The starting design is a 69-residue minibinder whose two helices lie across the β-strands and neighbouring loops of TATA-box-binding protein from an Altiarchaeales archaeon. All structures and binding changes here are computed predictions, not observations.

Target: MKVKTRIENIFCLIDFKQELEIDDRMAEEAGLEAAKNLSSYIYTHPELQTKMMIFSSGKVFLNGAKNQDEIASSFWALIRKLREIGIRIILGPHTKIEIENLLATADLHDYLPDLEVDLEKISMKQNATYEPEKFPAVFLNFFSSQVKGSAMVFKSGRILIGDVKSQEDADLVLERVIETVRY

Starting design: MKDIEELLKKAKKKWRKIIKKNKEEILEVAKEQGVKDLEKVKKDISEFLEFFINAFLRQVKKMLKEDEK

This is the structural model for those sequences.
């Protein structure tokens, strides 16, 4: 069975491997927001509304992208913004873009259309936490060498997946949840 | 059924444990730059990560509402 999750949000690290000499005057000219206690700057993409926290070390944390195209658009928008204030980024194989966490969703009924979701039955699994008096969803943790990530399963069959670093890992978590609910 | 705001607080607490590694990653970069006031730095990092937490909470809220129907 081939499964595919929907990515809702991506948190990633961009590392230019290059010191960035940005001061408050340059930041104001570029429309960057100063992060008061971090000695860093925040650029918000005008259309996507992704946020990038920019450190002088050349590390940038990107938050809010939903796919690879939005990561690329944010990356290039940042490079253009830096160029406008006189900072030239030297790109090459040293440049890193790494997903550090992402949030994905799925619906079990897309794969098991006749499934009657039984949270109590799912909760019998070794990796499950379910306390319906406290929270009305089953929490599943996957720690194996094959699958690492977390899922929340709701009574409707909707699934929220996190603590994964790729689309592929999110899809593997979904596969394991499908295996879990079949029995 | 429990109040949705109370449930969102519980979901937020669980998600904060999950993103603790991301908070530590940003904090490590900030420490490399010689920041002095770690508590204020942690506040700024938490504010930046709120964007990710809010995306999570929007999905939780949607799924809780779907379960009510």
């Amino acid at each position: 069975m081939k499964v595919k999750t929907r990515i809702e949000n991506i948190f990633c690290l961009i590392d230019f491997k290059q010191e960035l000499e940005i001061d408050d005057r340059m930041a104001e000219e570029a429309g960057l927001e100063a992060a008061k206690n971090l000695s860093s700057y925040i650029y918000t993409h005008p259309e996507l509304q992704t946020k990038m926290m920019i450190f002088s070390s050349g590390k940038v944390f990107l938050n809010g992208a939903k796919n690879q195209d939005e990561i690329a658009s944010s990356f290039w928008a940042l490079i253009r913004k830096l160029r406008e204030i006189g900072i030239r980024i030297i790109l090459g194989p040293h440049t890193k873009i790494e997903i550090e966490n992402l949030l994905a969703t799925a619906d079990l009924h897309d794969y098991l259309p006749d499934l009657e979701v039984d949270l109590e039955k799912i909760s019998m699994k070794q990796n499950a936490t379910y306390e319906p008096e406290k929270f009305p969803a089953v929490f599943l943790n996957f720690f194996s060498s094959q699958v690492k990530g977390s899922a929340m399963v709701f009574k409707s069959g909707r699934i929220l997946i996190g603590d994964v670093k790729s689309q592929e890992d999110a899809d593997l978590v979904l596969e394991r949840v499908i295996e879990t609910v079949r029995y | 059924m429990k109040d949705i705001e109370e449930l969102l607080k519980k979901a937020k607490k669980k998600w904060r444990k999950i993103i603790k590694k991301n908070k530590e990653e940003i904090l490590e970069v900030a420490k490399e730059q010689g920041v002095k006031d770690l508590e204020k730095v942690k506040k700024d990092i938490s504010e930046f990560l709120e964007f990710f937490i809010n995306a999570f909470l929007r999905q939780v809220k949607k799924m809780l509402k779907e379960d009510e129907k």

Each round edits the parent sequence, the best design so far, and the edits are dropped unless stated otherwise. Edited residues belong to the binder, and the partners they touch belong to the target.

Binder K21 in helix 1 forms a salt bridge with target D163, and binder F52 in helix 2 packs against N9 and N101–L103. After K21M and F52S, is binding predicted to be more or less avid? Less avid. M21 has no steady partner, while S52 hydrogen-bonds to N9 and N63, probably poor compensation for a buried ring and a charge pair.

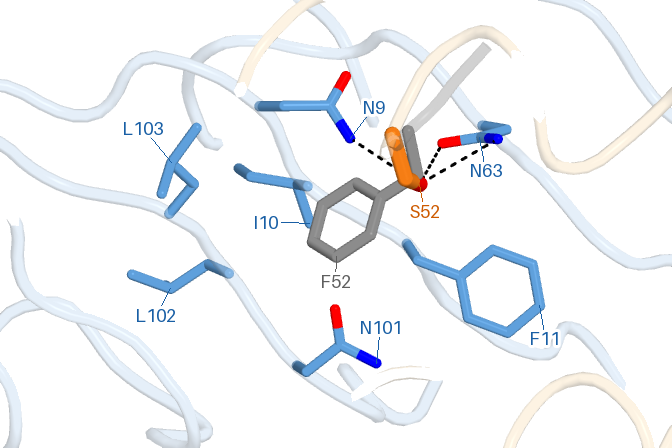
F52S near target N9, N63 and N101–L103, with the old side chain gray, the new one orange and target residues blue. These views use one predicted model apiece and draw its polar contacts as dashes; only those that persist from model to model count as bonds in the text.

K14 touches F139, Q33 hydrogen-bonds to S39, S56 and S57, and F48 rests on K51, M53, F61 and N63. Is the predicted binding with K14Y, Q33S and F48M increased, decreased or unchanged? Essentially unchanged. Y14 adds F135 and M152, S33 loses S39, and M48 keeps the ring's partners, so gains and losses may cancel.

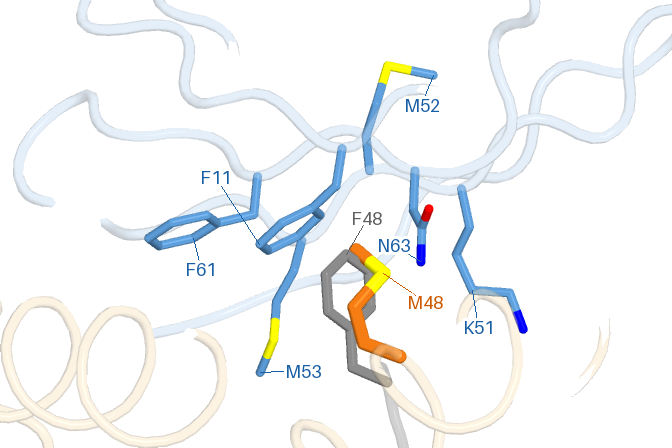
F48M among target K51, M53, F61 and N63.

W15 packs on L103 and G162, E25 sits near the like-charged E100, and Q59 contacts E8, T105 and L160. Are W15S, E25K and Q59N a predicted upgrade? Yes, and they enter the parent sequence. S15 makes no steady contact, K25 removes the charge clash, and N59 still touches E8 and T105. Relief of repulsion or crowding may help, but no edit is isolated.

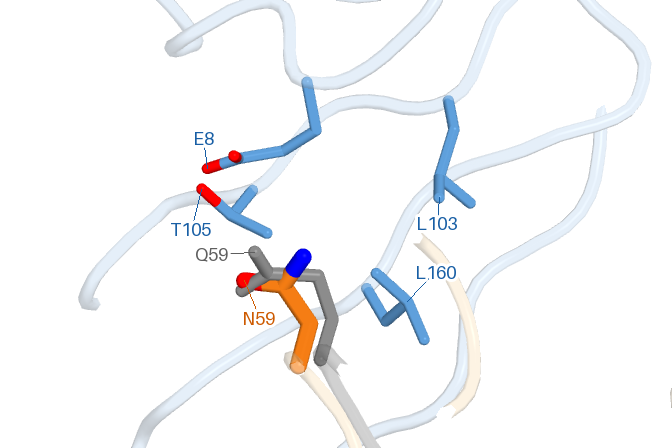
Q59N beside target E8, T105 and L160.

In helix 2, D44 sits against N37 and L38, and D67 grips the F154–S156 turn. Should we expect D44E with D67G to keep, gain or lose binding? It is likely to keep it. The longer E44 bonds to the K36–L38 backbone, perhaps offsetting G67's near-total loss of contact.

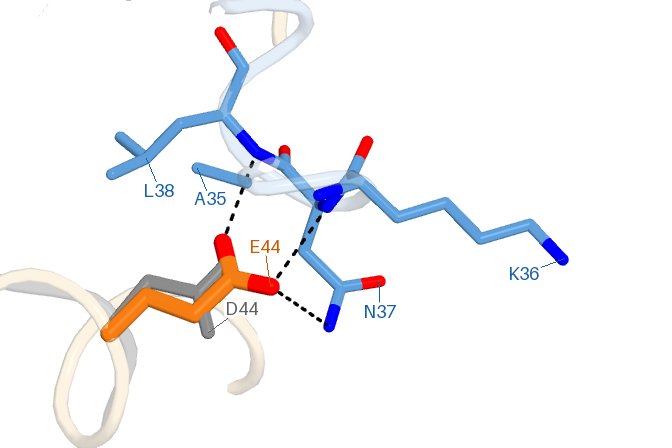
D44E along target A35–L38.

A11 touches F135, K25 meets F61 and E100, and M63 nestles among T105, F154 and R158–L160. Do A11E, K25H and M63Q make the binder stick better in the model? No, far worse, and no reliable bound arrangement emerges. Placing polar groups against two greasy patches is a plausible cause.

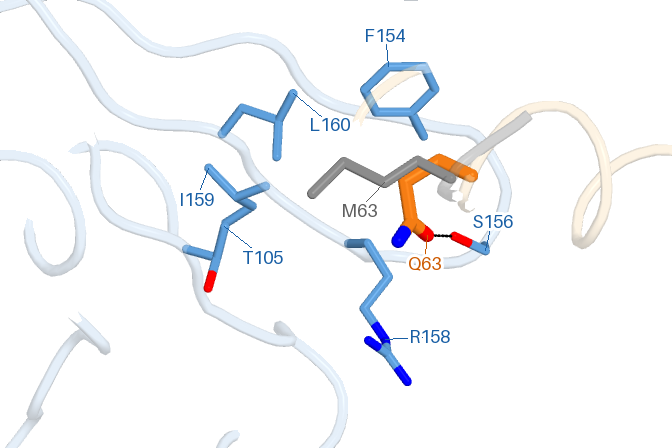
M63Q with target T105, F154 and L160.

A30 grazes L38 and F55, F48 covers the patch around M53 and F61, and L49 touches F11. After A30L, F48E and L49Y, is modelled binding more or less avid? Much less avid. L30 packs more closely and Y49 keeps F11, but E48 retains only M53. A carboxylate on this largely nonpolar patch is the leading suspect.

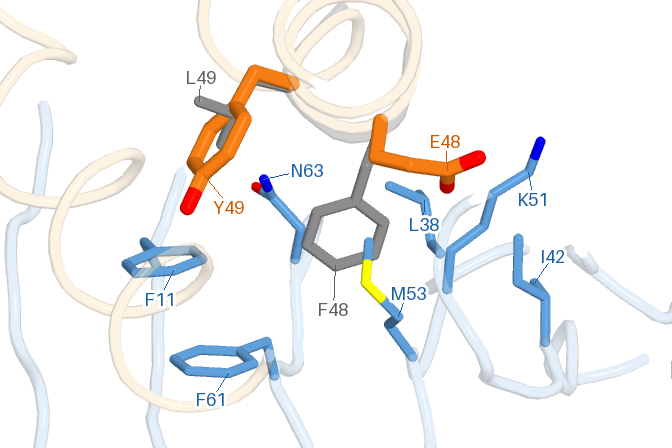
F48E and L49Y near target F11, M53 and F61.

I18 bonds through its backbone to N101, V41 touches N37 and L38, and L64 packs on P136 and F154. How would you classify the predicted effect of I18P, V41I and L64A? A large decrease. P18 and I41 keep their contacts, but A64 only brushes F154. Lost packing and a proline straining helix 1 could both contribute.

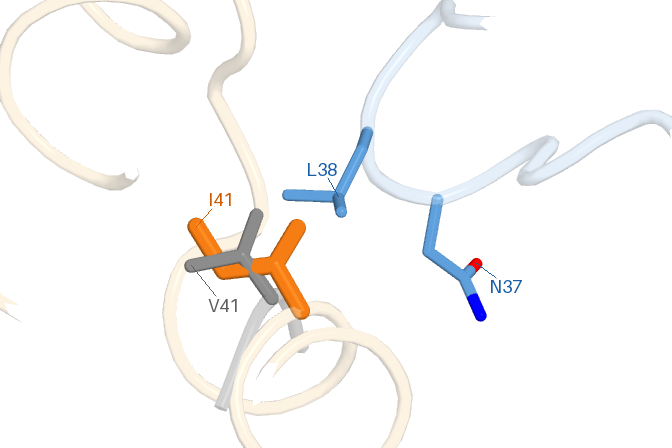
V41I beside target N37 and L38.

In helix 2, L49 meets F11, F51 lies on N63 and G64, and E66 pairs with R158. Do L49T, F51Y and E66P make a predicted upgrade? No, a downgrade. T49 leaves F11, Y51 shifts to K51, and P66 loses the salt bridge. Binder D67 also loosens, suggesting that proline disturbs the helix end.

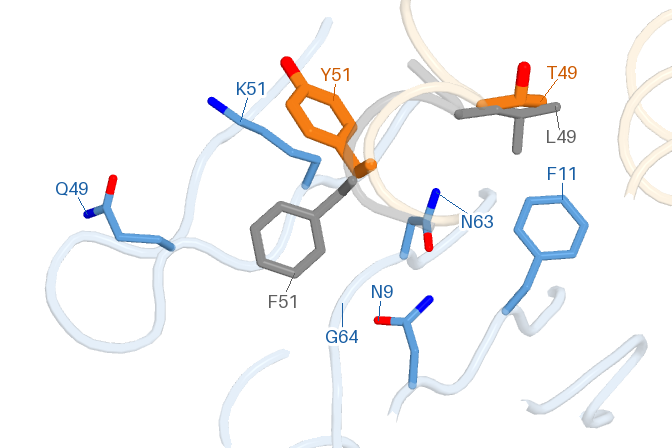
F51Y and L49T near target F11, K51 and N63.

Binder F51 still rests on N63 and G64. Is F51I alone expected to keep, gain or lose binding? It is likely to gain, and joins the parent sequence. I51 packs against target K51. A compact aliphatic group may fit better beside the lysine's hydrocarbon stem, though the contacts do not settle why.

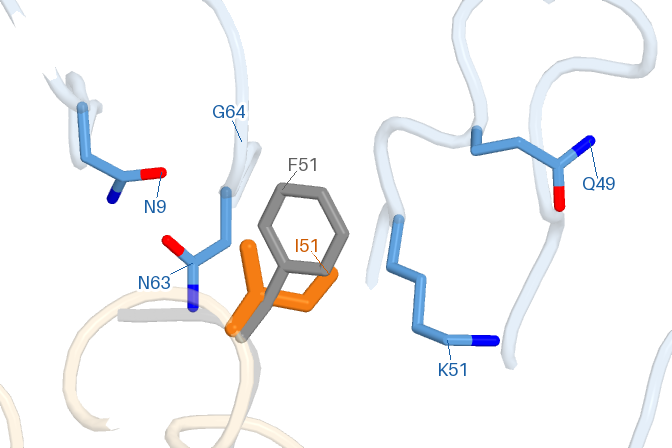
F51I near target K51, N63 and G64.

E32 now forms a salt bridge with target K59, and F48 packs on K51–M53, F61 and N63. Would E32V and F48Y make the binder stick better? No, predicted binding stays roughly level. V32 loses its partner, while Y48 keeps most of the packing and bonds to the K51 and F61 backbone, possibly an even trade.

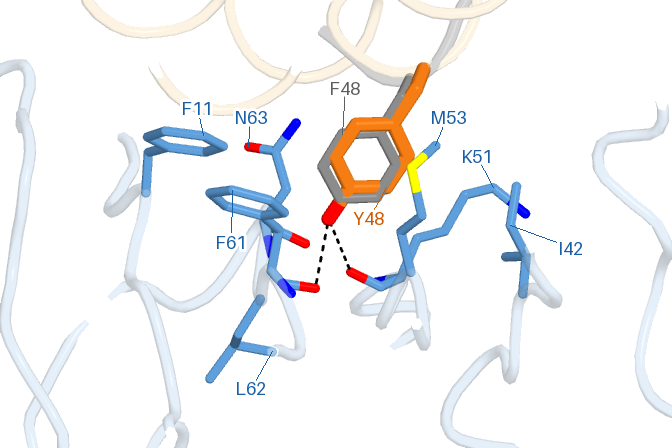
F48Y among target K51, M53, F61 and N63.

I45 touches L38, F48 fills its usual patch, and N59 meets E8 and T105. After I45L, F48L and N59S, is binding more or less avid? Apparently neither, by the prediction. L45 keeps L38, L48 trades F61 and M52 for F11, and S59 moves to L160. Position 48 seems to need hydrophobic bulk more than a ring.

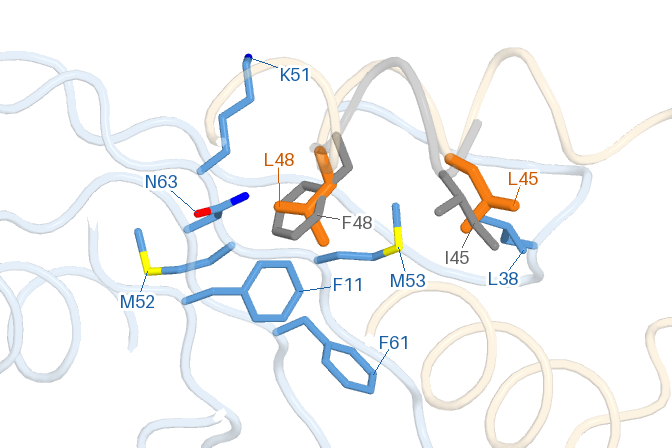
F48L and I45L near target F11, L38 and M53.

K25 lies by F61 and E100, V35 in the binder's loop touches L38, and L49 meets F11. Do K25E, V35M and L49Q increase or decrease computed binding, or leave it unchanged? It is about unchanged. E25 restores the charge clash, M35 adds S39 and F55, and Q49 keeps F11. Either the extra packing compensates, or the charge at 25 matters little.

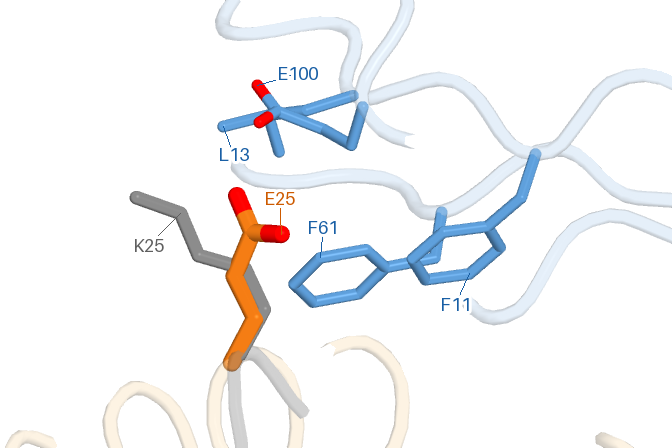
K25E beside target F61 and E100.

E32 pairs with K59, L49 touches F11, and E66 pairs with R158. Are E32A, L49W and E66H an upgrade in the model? No, a downgrade. W49 keeps F11 and H66 touches S156, but both salt bridges vanish. Since binder E32 was replaced earlier without net cost, losing the R158 pair or crowding by tryptophan looks more suspect.

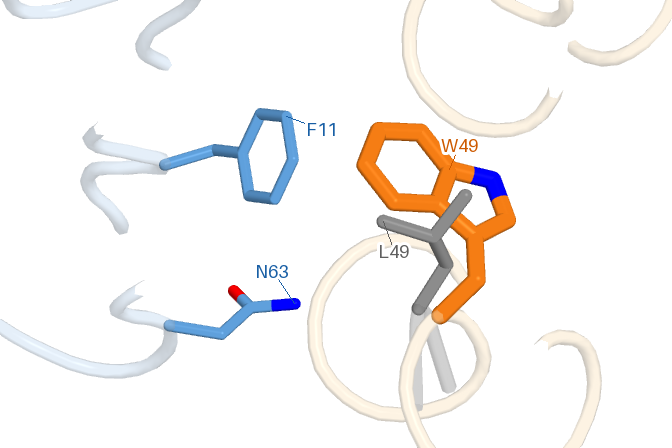
L49W near target F11 and N63.

A11 touches F135, and F52 spans N9, F11 and N101–L103. Is the A11V, F52M variant expected to keep, gain or lose binding? It is likely to lose some. V11 stays on F135, but M52 holds only F11 and N101. A flexible chain may cover this surface less well than a ring, although the added bulk at 11 could also hurt.

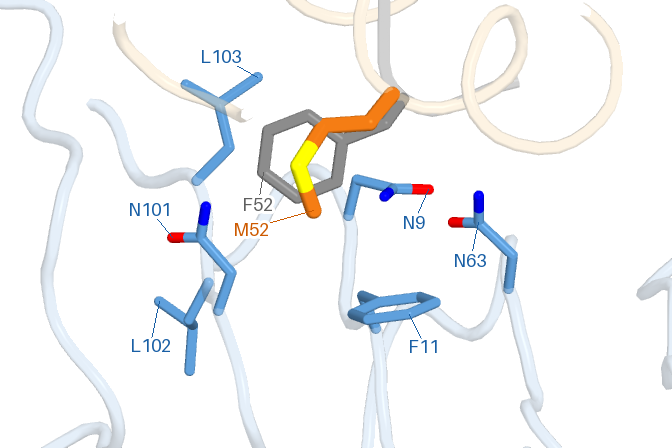
F52M among target N9, F11 and N101–L103.

I18 in helix 1 offers only a backbone bond to N101, and V41 in helix 2 packs on N37 and L38. Do I18K and V41A make the binder stick better? Yes, predicted binding improves, and both enter the parent sequence. A41 hardly reaches its partners, but K18 adds a hydrogen bond to S150 and a salt bridge with D163. Lysine suits this polar, acidic spot and probably drives the gain, though it is not tested alone.

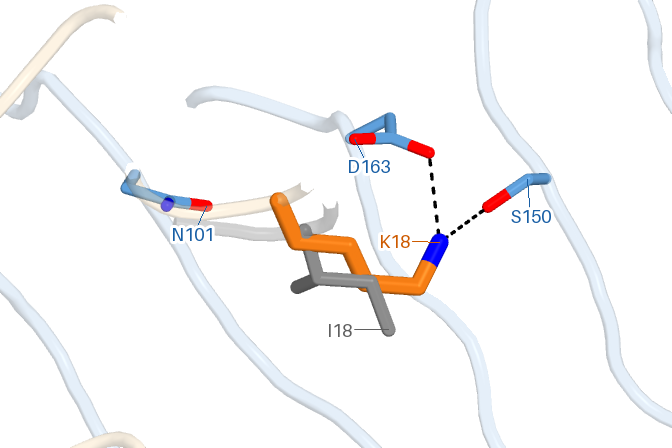
I18K with target N101, S150 and D163.

Q33 packs on F55 and hydrogen-bonds to S39, S56 and S57. After Q33N, is predicted binding more or less avid? It looks unchanged. The shorter amide loses S39 but bonds to both S56 and S57, apparently an adequate substitute.

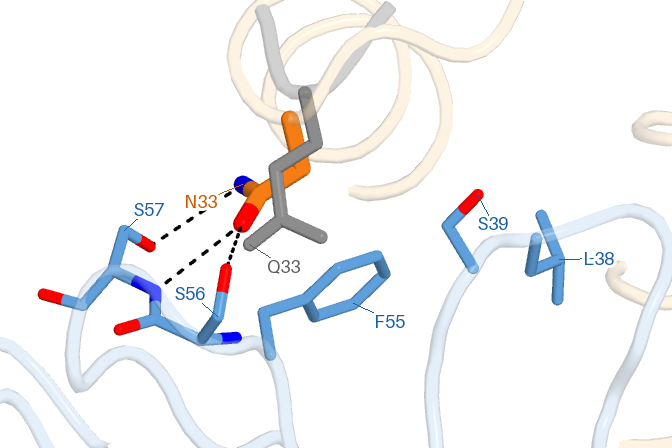
Q33N near target S39, F55, S56 and S57.

M63 sits among T105, F154 and R158–L160. How would you classify the computed effect of M63F? Little changed. F63 keeps all those partners except I159, suggesting that the site accepts either large hydrophobic side chain.

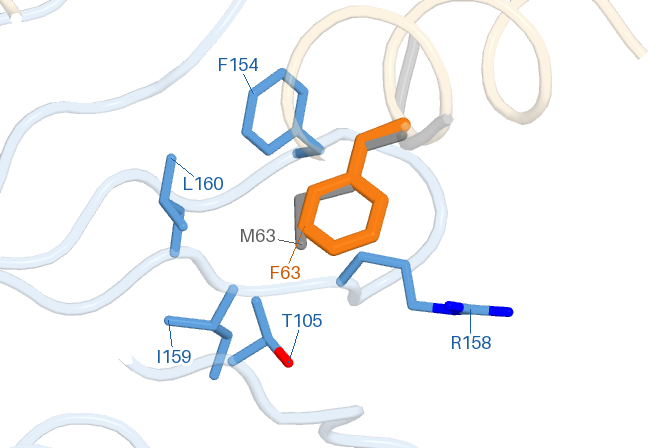
M63F among target T105, F154 and R158–L160.

N59 touches E8 and T105, and L64 packs on P136 and F154. Are N59G and L64A a predicted upgrade? No, a steep downgrade. G59 has no steady contact and may loosen helix 2, while A64 again barely reaches F154. Both variants containing L64A fall sharply, which implicates the lost leucine, though each also carries a helix-weakening edit.

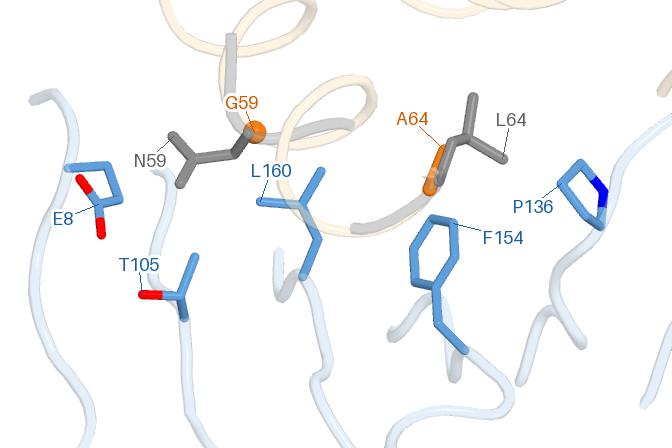
N59G and L64A near target E8, T105, P136 and F154.

The best design carries W15S, I18K, E25K, V41A, F51I and Q59N, and is predicted to bind far better than the start, with a confidently modelled interface.

Final design: MKDIEELLKKAKKKSRKKIKKNKEKILEVAKEQGVKDLEKAKKDISEFLEIFINAFLRNVKKMLKEDEK

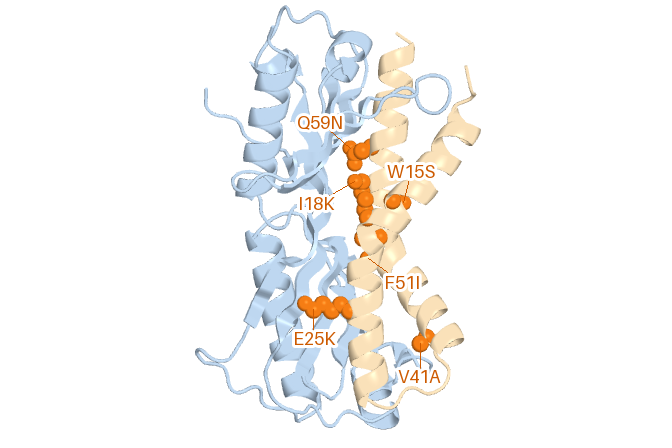
The final complex, with the target pale blue, the binder pale orange and side chains that differ from the start as orange spheres.

The predictions favor hydrophobic coverage of this target's strands and phenylalanine-bearing loop. That means a large uncharged side chain at binder 48 over target M53, phenylalanine at 52 against L103, methionine or phenylalanine at 63, and leucine at 64 on P136 and F154. Isoleucine is preferred to phenylalanine at 51, and alanine is the safest choice at 11. Binder L7, I26, V29 and F56 add packing but are never varied.

Around this core, the model favors lysine at binder 18 facing target D163, glutamate at 66 facing R158, and an amide at 33 for the serine loop. Lysine at 25 complements E100 but may be dispensable, and positions 15 and 41 can be small. Judging mostly from combined edits, avoid acidic groups on the hydrophobic patches, shrinking 52 or 64, and proline or glycine within the helices.